# A nanobody against the helical face of a cellobiose-specific IIA protein

A lone histidine stood out at this site, the only aromatic side chain on a helical surface rich in methionine. It belonged to the target, the PTS system cellobiose-specific IIA component from Spiroplasma. The binder was a 113-residue nanobody. All structures and binding effects described here were computed, and none was measured.

Target sequence: MNKEKLEEISMGLISNSGMAKSSAMMAIQAAKEKKWSEADQLIKEAQESLATAGQIHMEVIAEEAKGNPINFSPLYMHSEDQMITAQLAVEMAVEIIYLHKNK

Starting nanobody: QVQLVESGGGLVQPGRSLRLSCAASGYIFSVVNMAWYRQAPGKQRELVASIFDDGFTYYADSVKGRFTISRDNGKNTVYLQMNSLKPEDTAVYYCNVNGEDYWGQGTQVTVSS

Modelled complex:
Amino acid sequence: MNKEKLEEISMGLISNSGMAKSSAMMAIQAAKEKKWSEADQLIKEAQESLATAGQIHMEVIAEEAKGNPINFSPLYMHSEDQMITAQLAVEMAVEIIYLHKNK
Amino acid sequence: QVQLVESGGGLVQPGRSLRLSCAASGYIFSVVNMAWYRQAPGKQRELVASIFDDGFTYYADSVKGRFTISRDNGKNTVYLQMNSLKPEDTAVYYCNVNGEDYWGQGTQVTVSS
Repeated sequence: MNKEKLEEISMGLISNSGMAKSSAMMAIQAAKEKKWSEADQLIKEAQESLATAGQIHMEVIAEEAKGNPINFSPLYMHSEDQMITAQLAVEMAVEIIYLHKNK
Repeated sequence: QVQLVESGGGLVQPGRSLRLSCAASGYIFSVVNMAWYRQAPGKQRELVASIFDDGFTYYADSVKGRFTISRDNGKNTVYLQMNSLKPEDTAVYYCNVNGEDYWGQGTQVTVSS
């Protein structure tokens, strides 16, 4: 996998992870205002962004499974960190919304 | 309401410096990843630099050592300090949030004698 393709993949992971985090944070704000339907929709959008990031990530996993590991790339490493932290942020947002609904 | 407003471009001589700013509104700025892209006439838009929400930075090879990206979360602003400018740096510069397909008007940088 060449440097330009890995950069493209990395930015795709960052983009979808950032969108998921942004949607999750906005869902929490909607829940604070008791806009439950809006909060649920924003969580759904966050989960869709995570699914897209997972699909992009599978391209790297498939190449490594074939014995074609990527070269060292701090950008790619941080893009994976962004994806994992976005997954956690969405999970936490779901719990925070639950707490707001059940006060 | 999402808004991206780039500023700080201009016409400068080779070897000089410029500092670009991008004000971003409509985001929770502490969780967004910011980037600068540029587009020269007849070329595709290309990544120049990124700064992550945790402060990690990435630079294209063509600008390493000359350009510095930074952010001020208190002002919802990202900056690009461009030193030792070359004619090859001539382009419209765009900021971008989270790689989203949303772009402002950009700011023109022209490096010429």

Numbering runs sequentially along each chain and follows no antibody scheme. Each design was made from, and compared with, the best one so far, called the baseline.

At the start, the binder's CDR1 touched target M25, and CDR3 lay against G18 and M19. CDR2 covered target I14, P74, L75 and the histidine, H78. Binder D53 and D61 formed salt bridges with target K21 and K3, respectively.

## The CDR1 and CDR2 contacts

V32R+F56L sharply decreased predicted affinity. Binder V32 had grazed target S22, while F56 had rested on P74, L75 and H78. The mutant could not be placed reliably on the target. Crowding by arginine or loss of the aromatic ring could have been responsible.

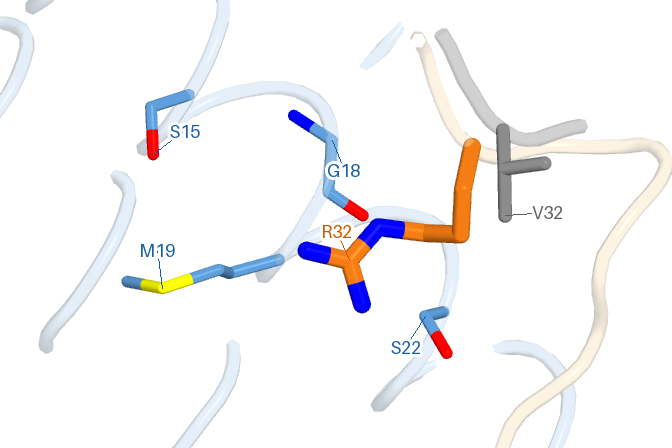
V32R near target S15, G18, M19 and S22, with the old side chain in gray, the new one in orange and target residues in blue. Here and below, any dashes link polar atoms that lie close in one sampled model; some don't hold up in repeat predictions, and the text doesn't count them.

N33L also caused a large decrease in predicted affinity. Binder N33, in CDR1, had packed against target I14 and hydrogen-bonded to Q82. With leucine, no dependable binding mode emerged. Leucine is similar in size but lacks the amide, so the polar interaction probably mattered.

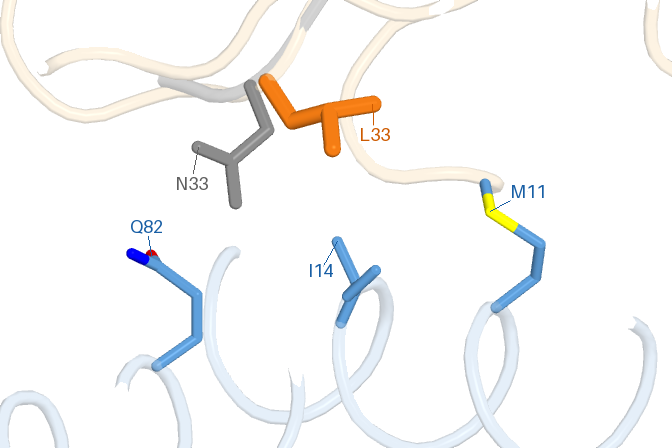
N33L with target M11, I14 and Q82.

I28S left predicted affinity about the same. Isoleucine in CDR1 had packed against target M25, which serine only brushed. That hydrophobic contact apparently contributed little.

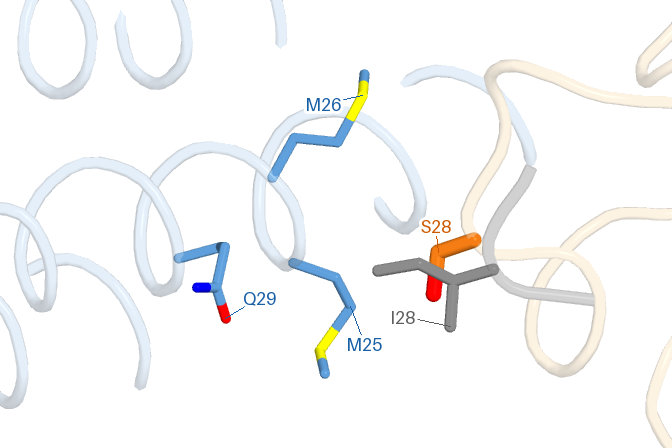
I28S beside target M25, M26 and Q29.

F56Y made no appreciable difference to predicted affinity. Tyrosine kept the CDR2 ring against target P74, L75 and H78, and added a hydrogen bond to the L75 backbone. The new bond may only have repaid the cost of taking the hydroxyl out of water.

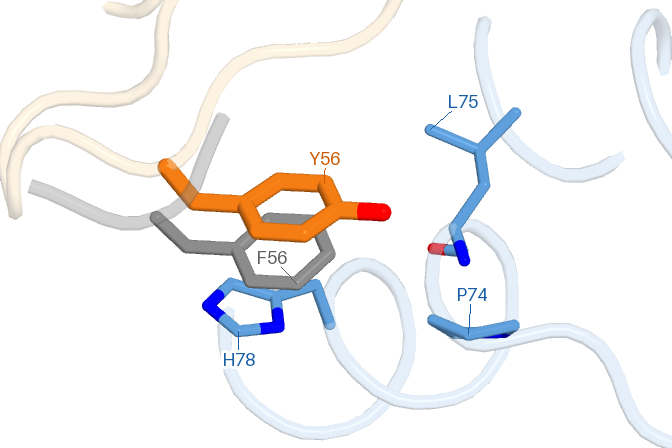
F56Y with target P74, L75 and H78.

With I28W, predicted affinity increased. Where isoleucine had reached only target M25, tryptophan spread across S22, M25 and M26, and its backbone hydrogen-bonded to S22. Flexible methionine side chains fit well around aromatic rings, which plausibly explained the gain. I28W entered the baseline.

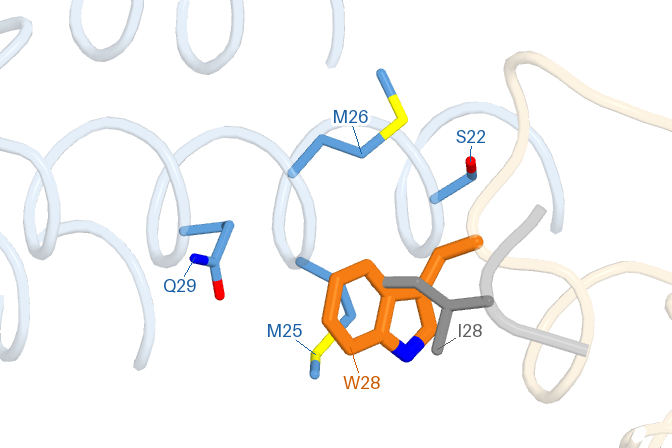
I28W with target S22, M25, M26 and Q29.

F52L increased predicted affinity further. Phenylalanine in CDR2 had contacted target I14, L75, H78 and Q82, whereas leucine kept only I14 and H78. Meanwhile, binder N33 gained a hydrogen bond to the I14 backbone. The smaller side chain may have let its neighbour settle closer, so fewer contacts need not mean a poorer fit. F52L was carried forward.

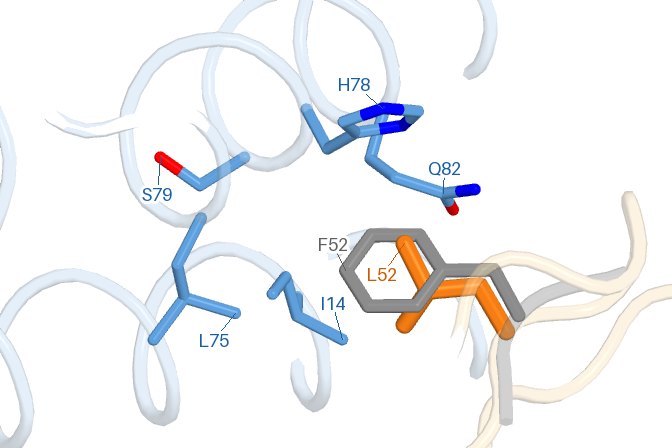
F52L among target I14, L75, H78, S79 and Q82.

## The loops along the methionine-rich helix

G99H decreased predicted affinity. Glycine in CDR3 had lain just within reach of target S15, and histidine instead packed against M11. Binder N98 gained contacts with target G18, and L52 with Q82, but W28 lost its hold on S22 and M26. The added bulk seemed to reseat the binder at CDR1's expense.

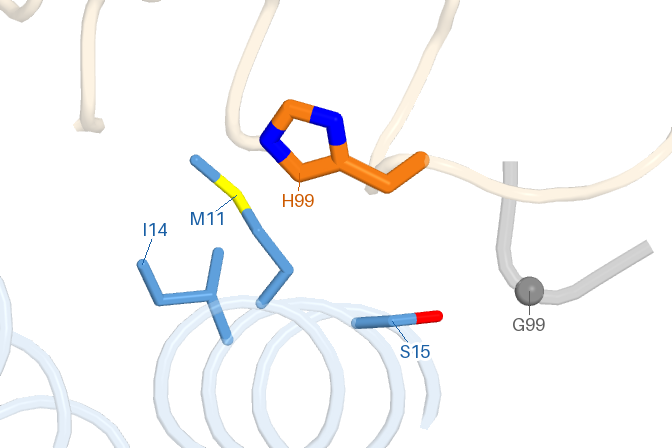
G99H near target M11, I14 and S15, with the old binder laid onto the new pose.

Predicted affinity held steady with W28F. Phenylalanine preserved the backbone hydrogen bond to target S22 and the packing on S22 and M25, but gave up M26. A smaller aromatic ring appeared sufficient, though the baseline kept tryptophan.

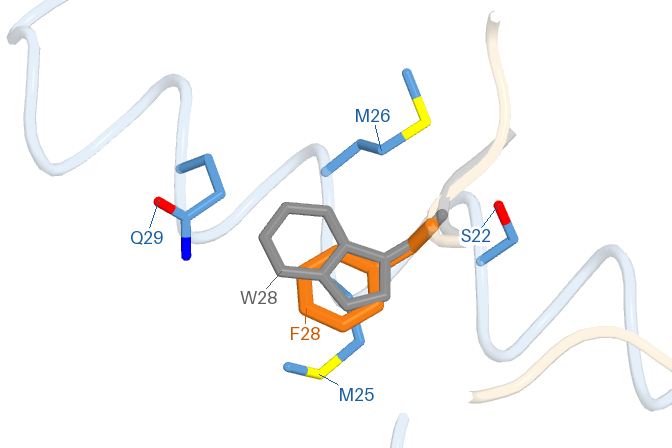
W28F beside target S22, M25, M26 and Q29.

## Loop shape and the proline–leucine–histidine patch

D54P produced a steep decrease in predicted affinity. Binder D54, in CDR2, had only skimmed target H78, and proline made no lasting contact. Binder D53 gained a hydrogen bond to H78 and L52 reached Q82, but in CDR1, W28 lost target M26, and V31 lost both M25 and its backbone hydrogen bond to K21. Proline restricts the backbone, and a reshaped CDR2 may have tilted the whole binder.

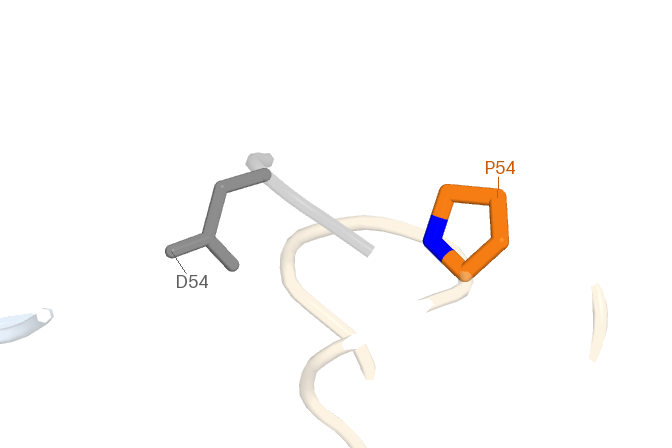
D54P, with the old binder laid onto the new pose and no target residue close enough to be drawn.

For S50D+F56W, predicted affinity decreased greatly. Aspartate lay against target M11 as serine had, while tryptophan retained P74 and L75 but lost H78. In the framework, binder L47 left target E7, and the salt bridge from D61 to target K3 broke. A charge beside methionine and an oversized ring were both plausible causes, and this design could not separate them.

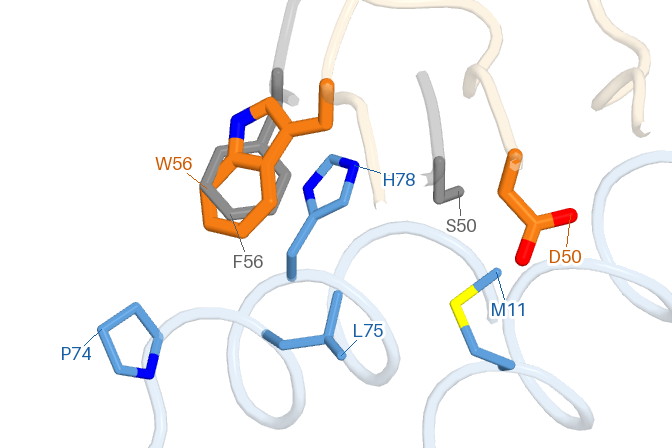
S50D+F56W with target M11, P74, L75 and H78.

G26L+F56L decreased predicted affinity by a wide margin. Binder residue 26, in CDR1, lost its faint contact with target M26, and L56 merely grazed H78 where phenylalanine had covered the patch. The binder shifted, and its V2, Y27 and V32 found new contacts with target M26, K32 and S22, respectively. However, W28 lost target S22, and V31 no longer packed against K21. Both designs containing F56L had fared badly, but neither tested it alone.

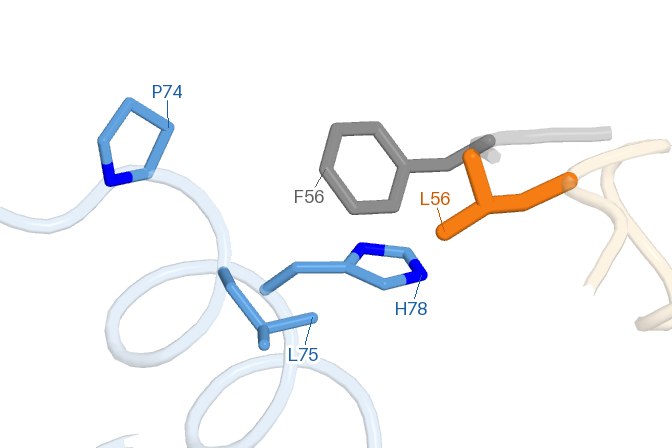
F56L with target P74, L75 and H78.

W28T+L52F brought a large decrease in predicted affinity. Threonine touched only target M25, while the restored F52 regained L75. Binder V31 lost its K21 hydrogen bond and its S22 contact, and N98 moved from target S15 to G18. The result agreed with the earlier gains at both positions, although each mutation's share was unknown.

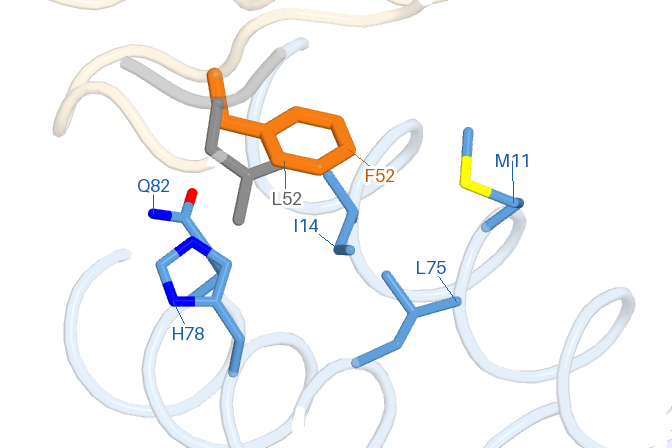
L52F among target M11, I14, L75, H78 and Q82.

## Around target M19 and S22

Y27M+N98S increased predicted affinity. Binder Y27, in CDR1, had packed against target M19, whereas methionine lay lightly near S22 and M26. In CDR3, residue 98 switched from target S15 to M19. Contact with M19 thus passed from one loop to the other, perhaps easing the fit. Neither mutation could take the credit alone, and both joined the baseline.

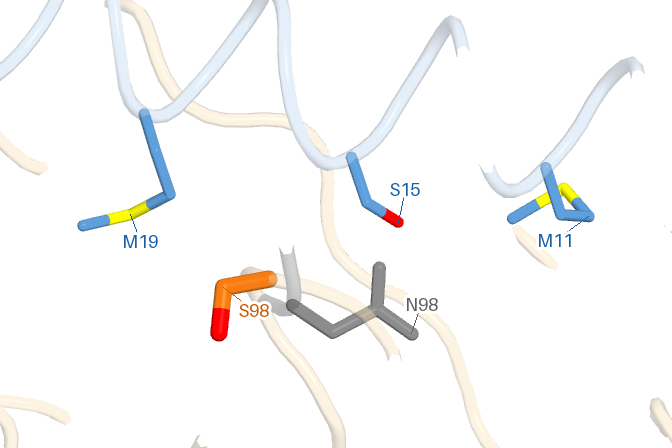
N98S with target M11, S15 and M19.

V32T had essentially no effect on predicted affinity. Valine had made glancing contacts with target G18, M19 and S22, and threonine kept those with G18 and S22. Their similar shapes probably made the exchange easy at such a loose contact.

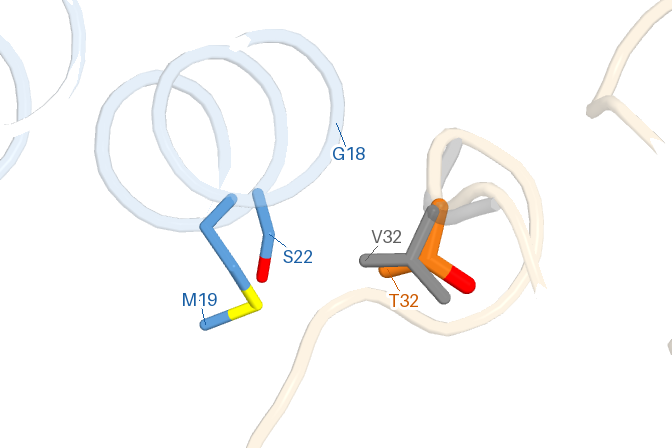
V32T near target G18, M19 and S22.

Predicted affinity decreased with G26P. Both residues only brushed target M26, but nearby binder W28 lost a contact with Q29 that it had made in the current baseline. Proline may have denied CDR1 a backbone shape available to glycine.

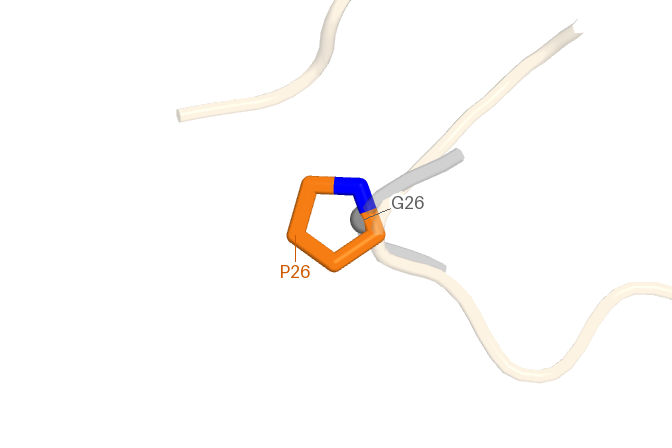
G26P, with no target residue close enough to be drawn.

## From the histidine patch to the first helix

F56E decreased predicted affinity drastically. Glutamate made no stable contact where phenylalanine had covered target P74, L75 and H78. Binder L52 picked up target M11, but W28 lost M26, and V31 lost M25 and its hydrogen bond to K21. A carboxylate suits a largely nonpolar patch poorly, and losing this anchor apparently unsettled CDR1 too.

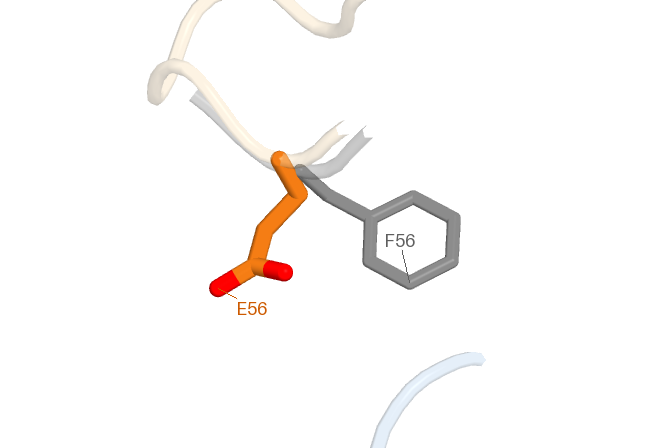
F56E, with the old binder laid onto the new pose and no target residue near enough to be drawn.

Y58F left predicted affinity virtually unchanged. The CDR2 ring still packed against target E7 and L75, although its hydrogen bond to E7 disappeared, as did binder L47's contact with E7. The hydroxyl seemed dispensable.

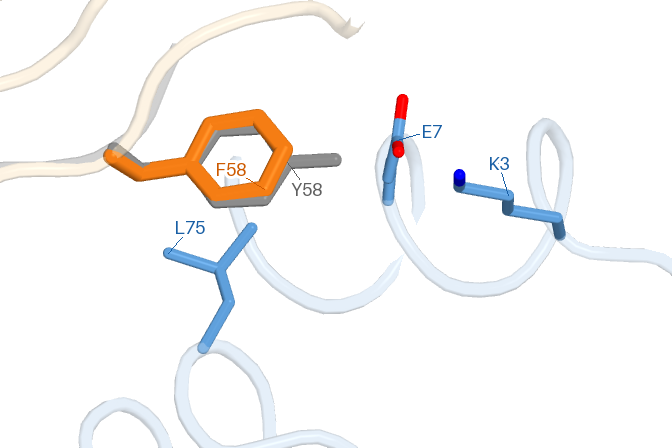
Y58F with target K3, E7 and L75.

S98D was likewise neutral for predicted affinity. Aspartate lay against target M19 just as serine had, perhaps with its charge still exposed to water. The baseline kept serine.

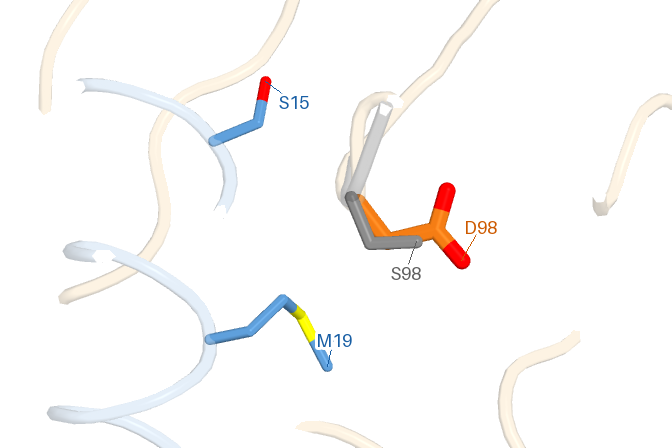
S98D beside target S15 and M19.

## The whole interface

The best design combined Y27M+I28W+F52L+N98S. Its predicted affinity was far higher than that of the starting nanobody, and its interface was modelled with confidence.

Final nanobody: QVQLVESGGGLVQPGRSLRLSCAASGMWFSVVNMAWYRQAPGKQRELVASILDDGFTYYADSVKGRFTISRDNGKNTVYLQMNSLKPEDTAVYYCNVSGEDYWGQGTQVTVSS

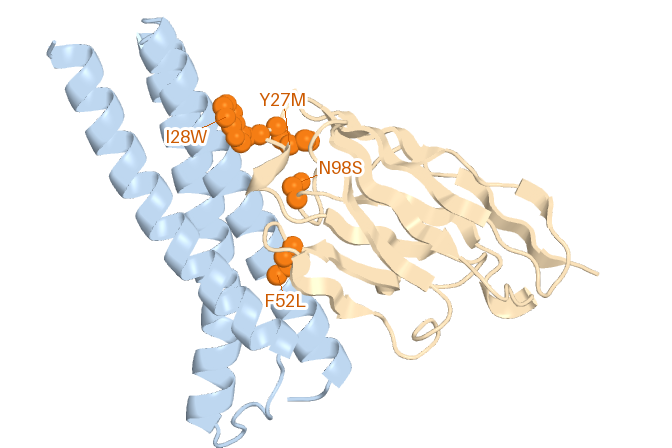
The final complex, with the target in pale blue, the binder in pale orange and side chains that differ from the start as orange spheres.

The predictions favored an aromatic side chain at each of two separate patches. Tryptophan or phenylalanine at binder position 28 covered target S22 and M25, and phenylalanine or tyrosine at 56 covered P74, L75 and H78. Between them, leucine was preferred to phenylalanine at 52, and asparagine to leucine at 33, where it hydrogen-bonded to target Q82 and the I14 backbone. M27 and S98 were favored as a pair, with aspartate also tolerated at 98 and phenylalanine at 58.

Binder V31 against target K21, S22 and M25, and the salt bridges from binder D53 and D61, completed the modelled interface but were never mutated. The predictions argued against glutamate at binder position 56, histidine in place of G99, and proline at 26 or 54. Even loop residues with little target contact deserved care, because changing them could cost contacts elsewhere.